Engineer: How does a binder grip a patch where leucines and isoleucines lie among glutamates and arginines? It has to cover the greasy side chains without leaving a buried charge unpaired. That is the problem on our target, a UvrD-like helicase C-terminal domain-containing protein from Bacillales.

The target sequence, possibly a single domain, is: MLNRLGIICKTETQADQLYDELKQSVTLTKLSKSSETFDVGITITTVQLAKGLEFDEVIIPYANAQVYKSEFDKSLLYIATTRAMHRLTILHEKANLSPLITDRSEEEHP

The starting nanobody is: QVQLVESGGGLVQAGGSLRLSCAASGSISSFLLMGWYRQAPGKQRELVAAILGGSNINYADSVKGRFTLSRDNAKNTVYLQMNSLKPEDTAVYYCNVRRQGLYWGQGTQVTVSS

Backbone model:
């Protein structure tokens, strides 16, 4: 059985920094190119590089209002959240969850 | 800034059990990683167990089947249940968390006597 966990960041800078910090604690791979082999285990990447991939579980870190703000960010969250087949975890500061996560389906009328 | 309070260490006979706790300031729903490392005298610090997000748990091979990592989001606390303890488990155990930065606790001593 495949068990793929994707940690999907908004930006390459966030992914790089997080990778450097987490590799001290767990074994993981940073996906920096779309052509890399997609193995069982923990992968850290960006929304753009995760496009078209499927994970058993997805973690979206930094889901704060200051990080995901714009209409374009709404499309990034849609892409990131739909990569999860079985489990989605959204990490945010207390009381600072991006409203784009809670309201994205209701922003379609004038 | 994250503050960590470790507890539950002590002296125990081989075959016994201990439960370590690490209480964090702030909501652990915002933590990417929470876990435990240990360092015995004269050895390098090593991973014991870590949880990523809400459900992905990684254990060192030496503790699999004996140690269980869990979390209580309401109490902002991570637990390490240590069963079937061996003298080789003697070490200082450190809580480690990742939020925006990487934070370490002060350490709690676990001593397993034969």
């Amino acid at each position: 059985m495949l068990n793929r966990l994707g940690i999907i960041c908004k930006t390459e800078t966030q992914a790089d920094q997080l990778y450097d910090e987490l590799k001290q604690s767990v074994t993981l791979t940073k996906l920096s190119k779309s052509s890399e082999t997609f193995d069982v285990g923990i992968t850290i990447t960006t929304v753009q590089l995760a496009k078209g991939l499927e994970f058993d579980e997805v973690i979206i870190p930094y889901a704060n209002a200051q990080v995901y703000k714009s209409e374009f960010d709404k499309s990034l969250l849609y892409i990131a959240t739909t990569r999860a087949m079985h489990r989605l975890t959204i990490l945010h500061e207390k009381a600072n969850l991006s409203p784009l996560i809670t309201d994205r389906s209701e922003e379609e009328h004038p | 800034q994250v503050q960590l309070v470790e507890s539950g260490g002590g002296l125990v006979q081989a075959g016994g059990s201990l439960r370590l706790s690490c209480a964090a300031s702030g909501s652990i729903s915002s933590f990417l990683l929470m876990g435990w490392y240990r360092q015995a005298p004269g050895k390098q610090r090593e991973l014991v167990a870590a949880i990523l997000g809400g459900s992905n748990i990684n254990y060192a091979d030496s503790v699999k089947g004996r140690f269980t990592l869990s979390r209580d989001n309401a109490k902002n606390t991570v637990y390490l249940q240590m069963n079937s303890l061996k003298p080789e488990d003697t070490a200082v155990y450190y809580c480690n968390v990742r939020r925006q930065g990487l934070y370490w606790g002060q350490g709690t001593q676990v001593t397993v006597s034969s």

Analyst: Every structure and binding effect here comes from a computational prediction of the interface, and none is measured. Numbering runs sequentially along each chain, without an antibody scheme. Each mutant is compared with the parent sequence, meaning the best design so far.

Engineer: Take N58D. What happens to the binder's Asn58, in CDR2, which rests against target Val26?

Analyst: The predicted effect is negative, so the parent stays. The mutant has no reliable pose, and its contacts can't be read. Aspartate is nearly the same shape as asparagine, so the likely cost is a charge beside a nonpolar valine.

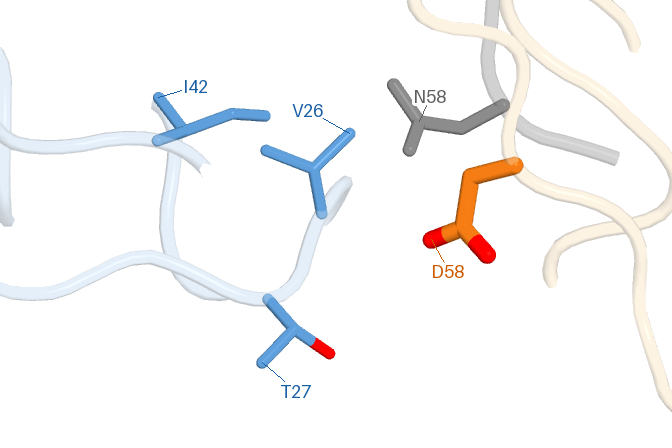
N58D, with the old side chain in gray, the new one in orange, and target Val26, Thr27 and Ile42 in blue. These views use one predicted model apiece and draw its polar contacts as dashes; some don't hold up in repeat predictions, and the text doesn't count them.

Engineer: And L33F+Q100H? Leu33 in CDR1 lies against target Leu22 and Ser25, while Gln100 in CDR3 grazes target Glu93.

Analyst: That mutant is predicted to bind more weakly and is set aside. Its placement on the target is again uncertain. A phenyl ring might crowd the helix bearing Leu22, but the two changes can't be separated.

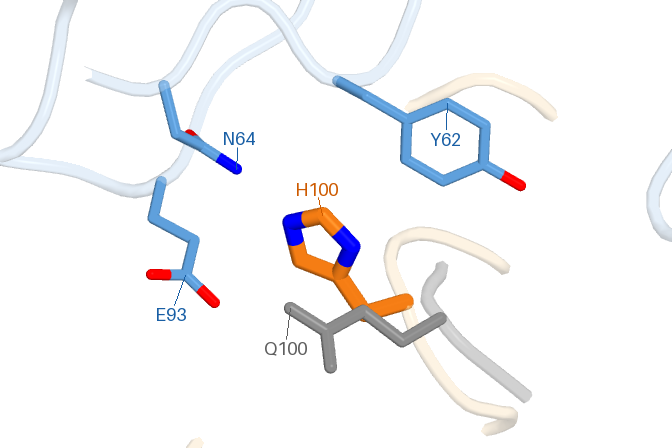
Q100H near target Tyr62, Asn64 and Glu93.

Engineer: What about A50I+Q100Y? Ala50 in CDR2 only just reaches target Val26, and Gln100 has that faint contact with Glu93.

Analyst: Predicted binding is about the same, and neither change is kept. Ile50 now leans on Val26, and Tyr100 on target His92 and Glu93. Binder Ser55 gains a backbone hydrogen bond to target Glu57, while binder Arg98 loses its hydrogen bond to target Tyr62. The gains and the loss may cancel.

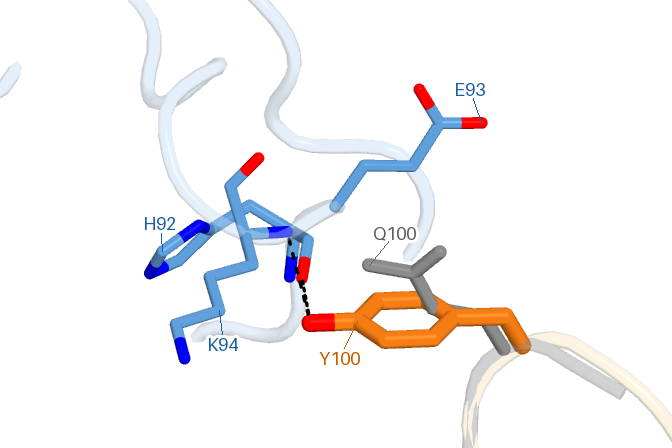
Q100Y beside target His92, Glu93 and Lys94, with the old binder laid onto the new pose.

Engineer: How does N56F fare? Asn56, in CDR2, sits against target Leu5 and Ile42.

Analyst: It is predicted to bind more tightly and becomes the parent sequence. The ring keeps those neighbours and spreads over target Asn3, Arg4, Gly41 and Glu57. It probably covers this hydrophobic spot better than a small amide does, enough to outweigh a lost hydrogen bond from framework Tyr37 to target Ser25.

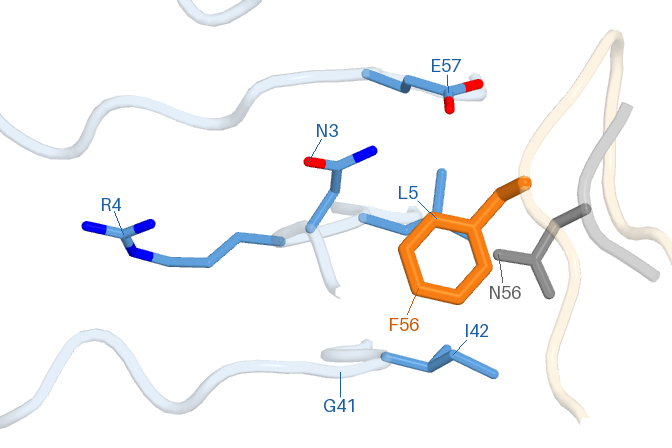
N56F among target Asn3, Arg4, Leu5, Gly41, Ile42 and Glu57.

Engineer: Asn96 in CDR3 hydrogen-bonds to that same Ser25. What does N96L do?

Analyst: Its predicted effect is negative, and Asn96 stays. No trustworthy pose emerges. Leucine is similar in size but has no side-chain donor or acceptor, so it may leave the serine hydroxyl short of a partner.

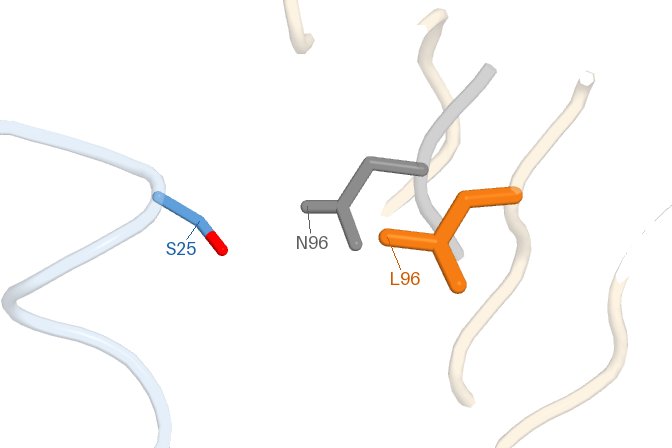
N96L next to target Ser25.

Engineer: Consider L32F+A50V. Leu32 in CDR1 nestles among target Leu18, Leu22, Ile59 and Leu91, and Ala50 brushes Val26.

Analyst: Weaker binding is predicted, so the parent stands. Yet Phe32 keeps those contacts and adds target Ile7, Val50 meets Val26, and binder Arg99 gains a hydrogen bond to the target's His92 backbone. The contacts don't explain the decline. A rigid ring may suit this hollow less well than leucine, though the change isn't isolated.

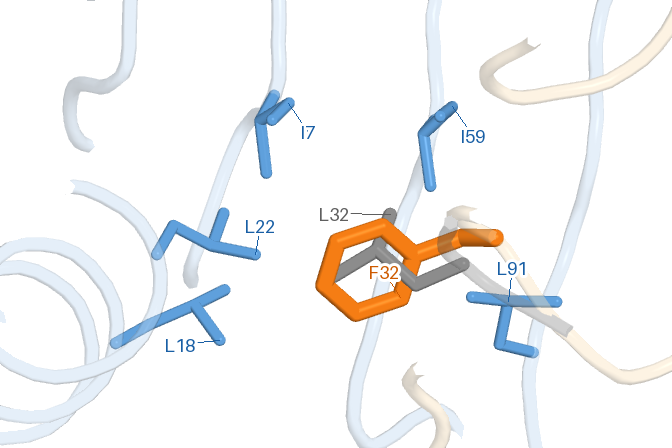
L32F among target Ile7, Leu18, Leu22, Ile59 and Leu91.

Engineer: What of S30N+Q100E? Ser30 in CDR1 lightly touches target Leu91 and Glu108, and Gln100 skims target Glu21 and Glu93.

Analyst: The predicted effect is positive, and both changes join the parent sequence. Asn30 just grazes target Leu91 and His92, while Glu100 makes no lasting contact in this model. Nothing there accounts for the gain, and neither change can take the credit alone.

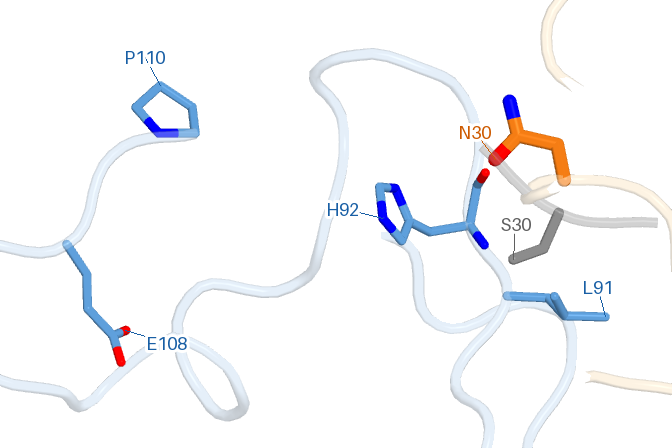
S30N near target Leu91, His92, Glu108 and Pro110.

Engineer: Now L32F+F56W. Leu32 contacts target Leu18, Leu22 and Leu91, while Phe56 covers Asn3, Arg4, Leu5, Gly41 and Ile42.

Analyst: This mutant is predicted to bind far more weakly and is dropped. Both residues reach further, Phe32 to target Ile7 and Ile59, and Trp56 to Leu2. Binder Leu33 also meets Ser25. But Tyr37 loses its hydrogen bond to the Ser25 backbone, and Arg98 its bond to Tyr62. The combined bulk may shift the binder away from its polar partners.

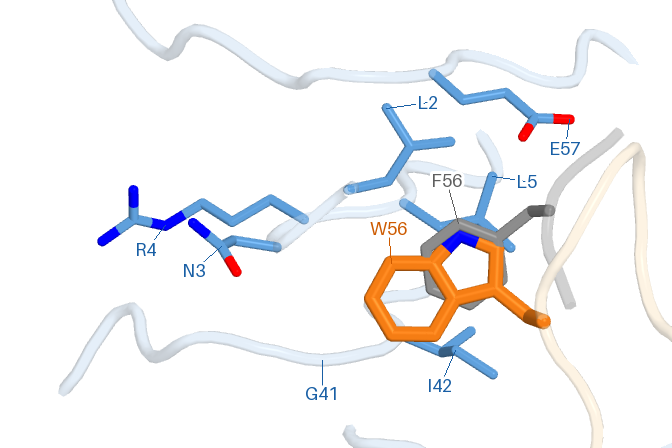
F56W against target Leu2, Asn3, Arg4, Leu5, Gly41, Ile42 and Glu57.

Engineer: And S55G+F56R? Ser55 in CDR2 hydrogen-bonds to target Glu57, and Phe56 lies over the patch around Leu5 and Ile42.

Analyst: The predicted effect is negative, so both old residues remain. Gly55 has no steady contact, and Arg56 only skims the patch, forming no salt bridge with Glu57. Binder Leu33 and framework Leu47 gain contacts on the Ser25 helix, apparently too little to replace a hydrogen bond and a well-seated ring.

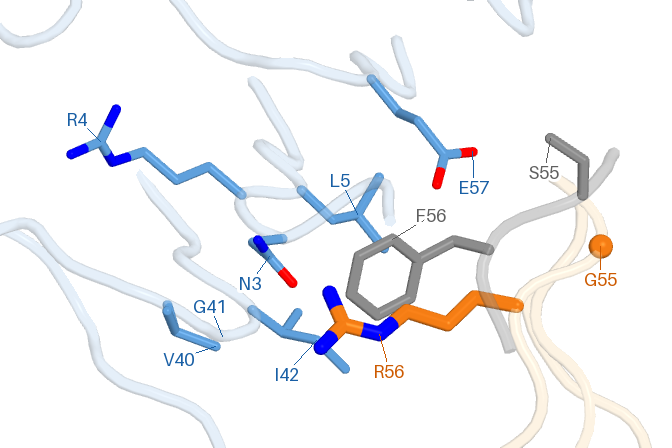
S55G+F56R near target Asn3, Arg4, Leu5, Ile42 and Glu57.

Engineer: What does L32Y do by itself, where Leu32 meets target Leu18, Leu22 and Leu91?

Analyst: It is predicted to bind more weakly, and leucine stays. Tyr32 touches Leu22, Ile59 and Leu91 but gives up Leu18, and Arg98 loses its hydrogen bond to Tyr62. As with phenylalanine, the ring may be the wrong shape, and here it also brings a hydroxyl into greasy surroundings.

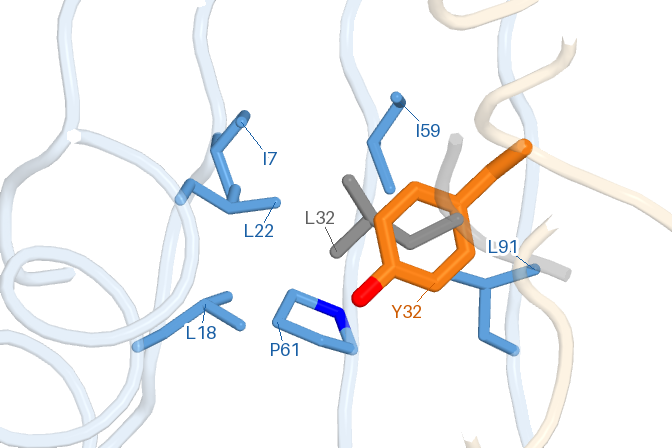
L32Y among target Ile7, Leu18, Leu22, Ile59, Pro61 and Leu91.

Engineer: Take L52F+R98L. Leu52 in CDR2 touches target Leu5 and Ile42. Arg98 in CDR3 lies along target Glu21 and Leu22, with a salt bridge to Glu21 and the hydrogen bond to Tyr62.

Analyst: The pair has a negative predicted effect and isn't kept. Phe52 adds target Val26, but Leu98 retains only Leu22, with which binder Leu32 loses contact. The missing salt bridge and hydrogen bond are a plausible cause, although Phe52 may contribute.

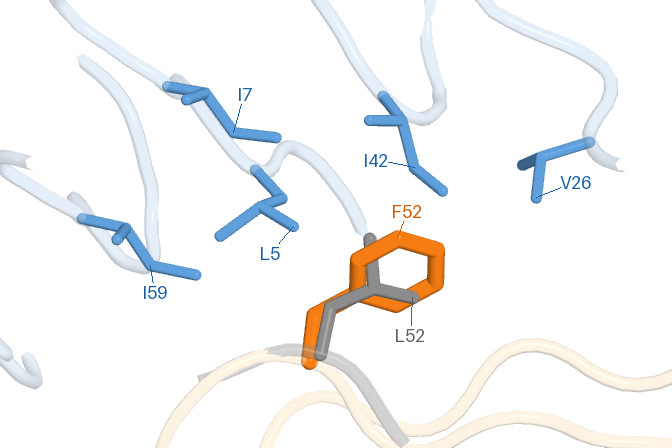
L52F among target Leu5, Ile7, Val26, Ile42 and Ile59.

Engineer: How about F31N+M34I, both in CDR1? Phe31 brushes target Leu91, and Met34 has no consistent contact.

Analyst: Tighter binding is predicted, making this the parent sequence. Asn31 only grazes target Ile59, Thr89 and Leu91, and Ile34 stays out of contact. Elsewhere, binder Ser29 gains a backbone hydrogen bond to target Arg87, Leu47 meets Ser25, and Asn58 meets Val26. Meanwhile Leu32 leaves Leu91, Leu52 leaves Leu5, and Tyr37 loses its bond to the Ser25 backbone. The benefit may be indirect, through a resettled loop, and could come from either change.

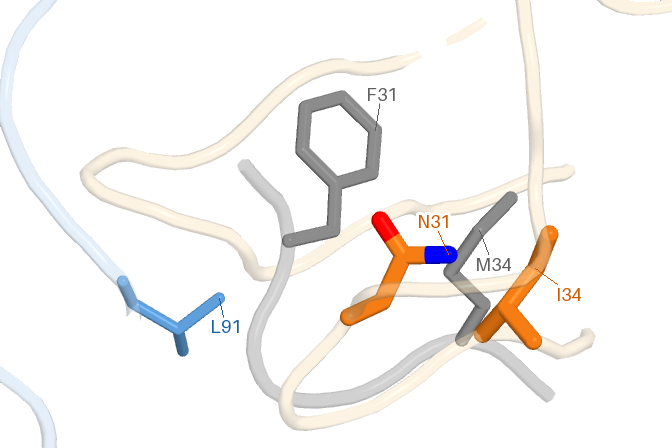
F31N+M34I, shown with target Leu91.

Engineer: And N31Y+L32H? Asn31 has those light contacts, and Leu32 now rests on target Leu18 and Leu22.

Analyst: The predicted effect is strongly negative, and the parent is retained. With no dependable pose, any reason is tentative. A polar histidine ring against leucines would fit the pattern at position 32, but restoring a large aromatic at 31 could hurt too.

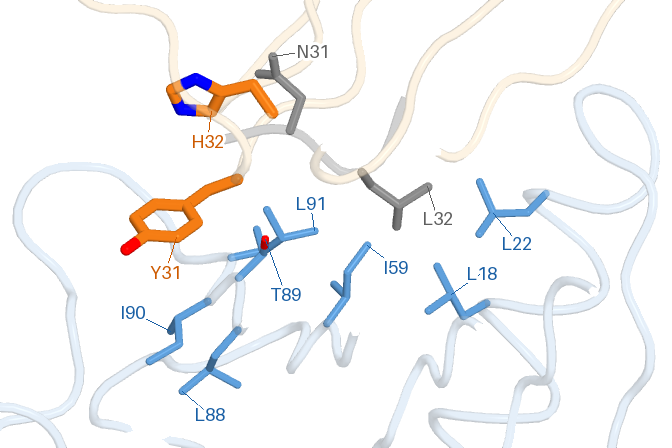
N31Y+L32H near target Leu18, Leu22, Ile59, Thr89 and Leu91.

Engineer: What about R98Q alone? In this parent, Arg98 lies against target Glu21 and forms a salt bridge with it.

Analyst: The mutant is predicted to bind much more weakly, so arginine stays. Gln98 hardly reaches Glu21 or Leu22. The binder regains contacts with Leu91 and Leu5 and a bond to Glu57, but loses the Arg87 bond and contacts with Leu2 and His92. Since polar glutamine and nonpolar leucine both accompany a decline, the long, positively charged side chain probably matters.

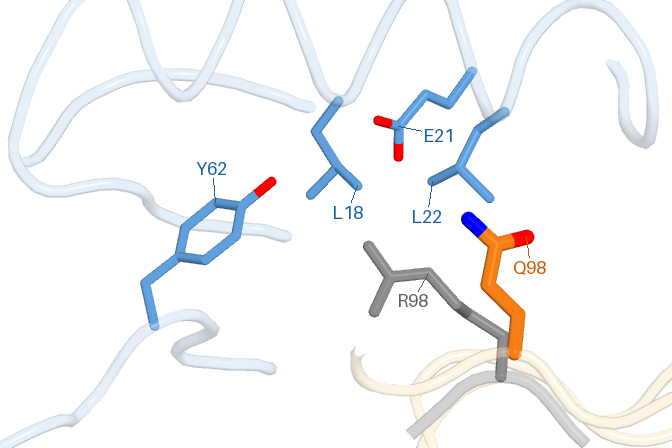
R98Q beside target Leu18, Glu21, Leu22 and Tyr62.

Engineer: Gly54 in CDR2 makes a backbone hydrogen bond to target Glu57. What happens with G54D?

Analyst: The predicted effect is roughly neutral, and glycine is kept. Asp54 preserves that bond and forms a salt bridge with target Arg87. However, it sits close to the like charge of Glu57, and binder Ser29 loses its bond to Arg87. Those costs plausibly offset the new attraction.

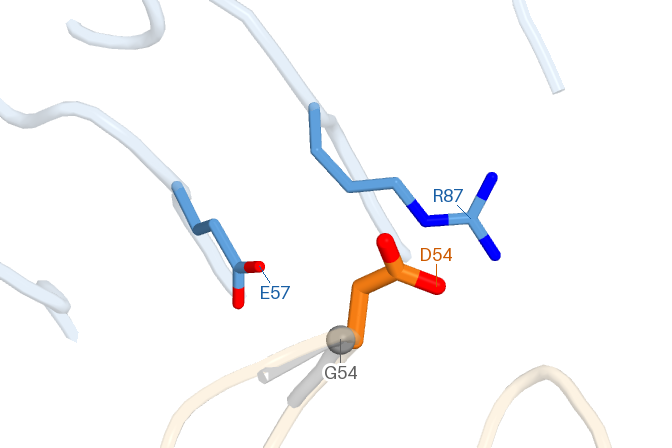
G54D with target Glu57 and Arg87.

Engineer: And L33M+L102E? Leu33 now only skims target Leu22 and Val26, and Leu102 in CDR3 grazes Glu21.

Analyst: Predicted binding is essentially unchanged, so the parent stays. Met33 makes the same light contacts, Glu102 makes no stable one, and binder Asn30 gains a hydrogen bond to the backbone of target Ile90. Both positions seem peripheral enough to tolerate these side chains.

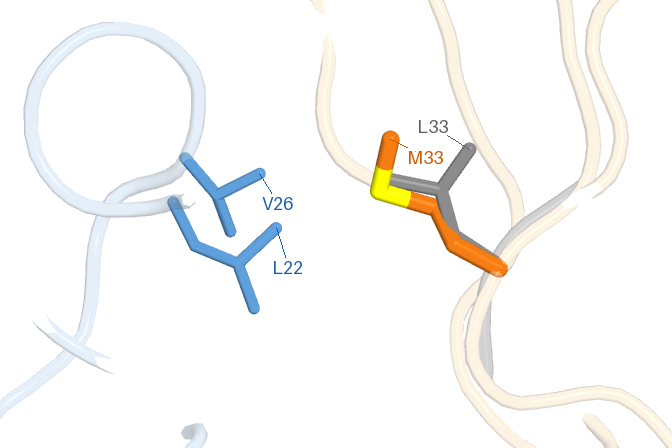
L33M near target Leu22 and Val26.

Engineer: Which design comes out best overall?

Analyst: The one carrying S30N+F31N+M34I+N56F+Q100E. It is predicted to bind far more tightly than the starting nanobody, and its interface is modelled with confidence.

Its sequence is: QVQLVESGGGLVQAGGSLRLSCAASGSISNNLLIGWYRQAPGKQRELVAAILGGSFINYADSVKGRFTLSRDNAKNTVYLQMNSLKPEDTAVYYCNVRREGLYWGQGTQVTVSS

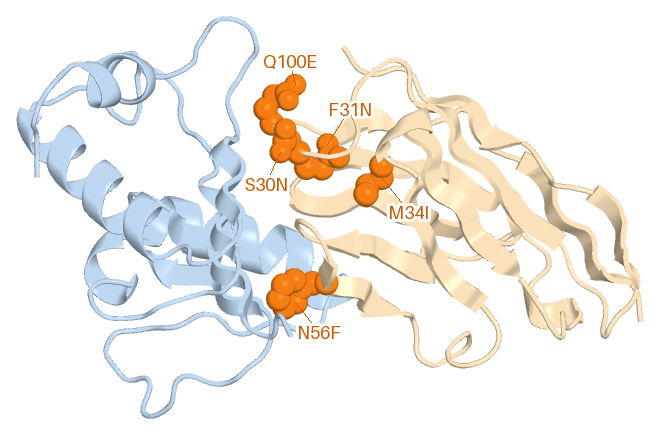
The final complex, with the target in pale blue, the binder in pale orange, and side chains that differ from the start as orange spheres.

Engineer: So what does this target want from a binder?

Analyst: The predictions favor a hydrophobic centre backed by a specific charge pair. That means leucine at binder position 32 against target Leu18 and Leu22, phenylalanine at 56 over Leu5 and Ile42, and arginine at 98 paired with Glu21.

Around them in the final model, binder Leu52 touches target Val26 and Ile42, Leu47 meets Ser25, Asn30 rests on Thr89, and Glu100 lies against His92 and Glu93. Binder Ser29 and Gly54 make backbone hydrogen bonds to target Arg87 and Glu57. Asparagine is favored over aspartate at 58 and over leucine at 96. The changes at 30 and 100, like those at 31 and 34, are supported only as pairs.

The predictions argue against rings at 32, a negative charge beside Val26, and removing the positive charge at 98. Tryptophan and arginine at 56 look unpromising too, though each comes with another change. Extra contacts alone are a poor guide, since several mutants gain them and are still predicted to bind more weakly.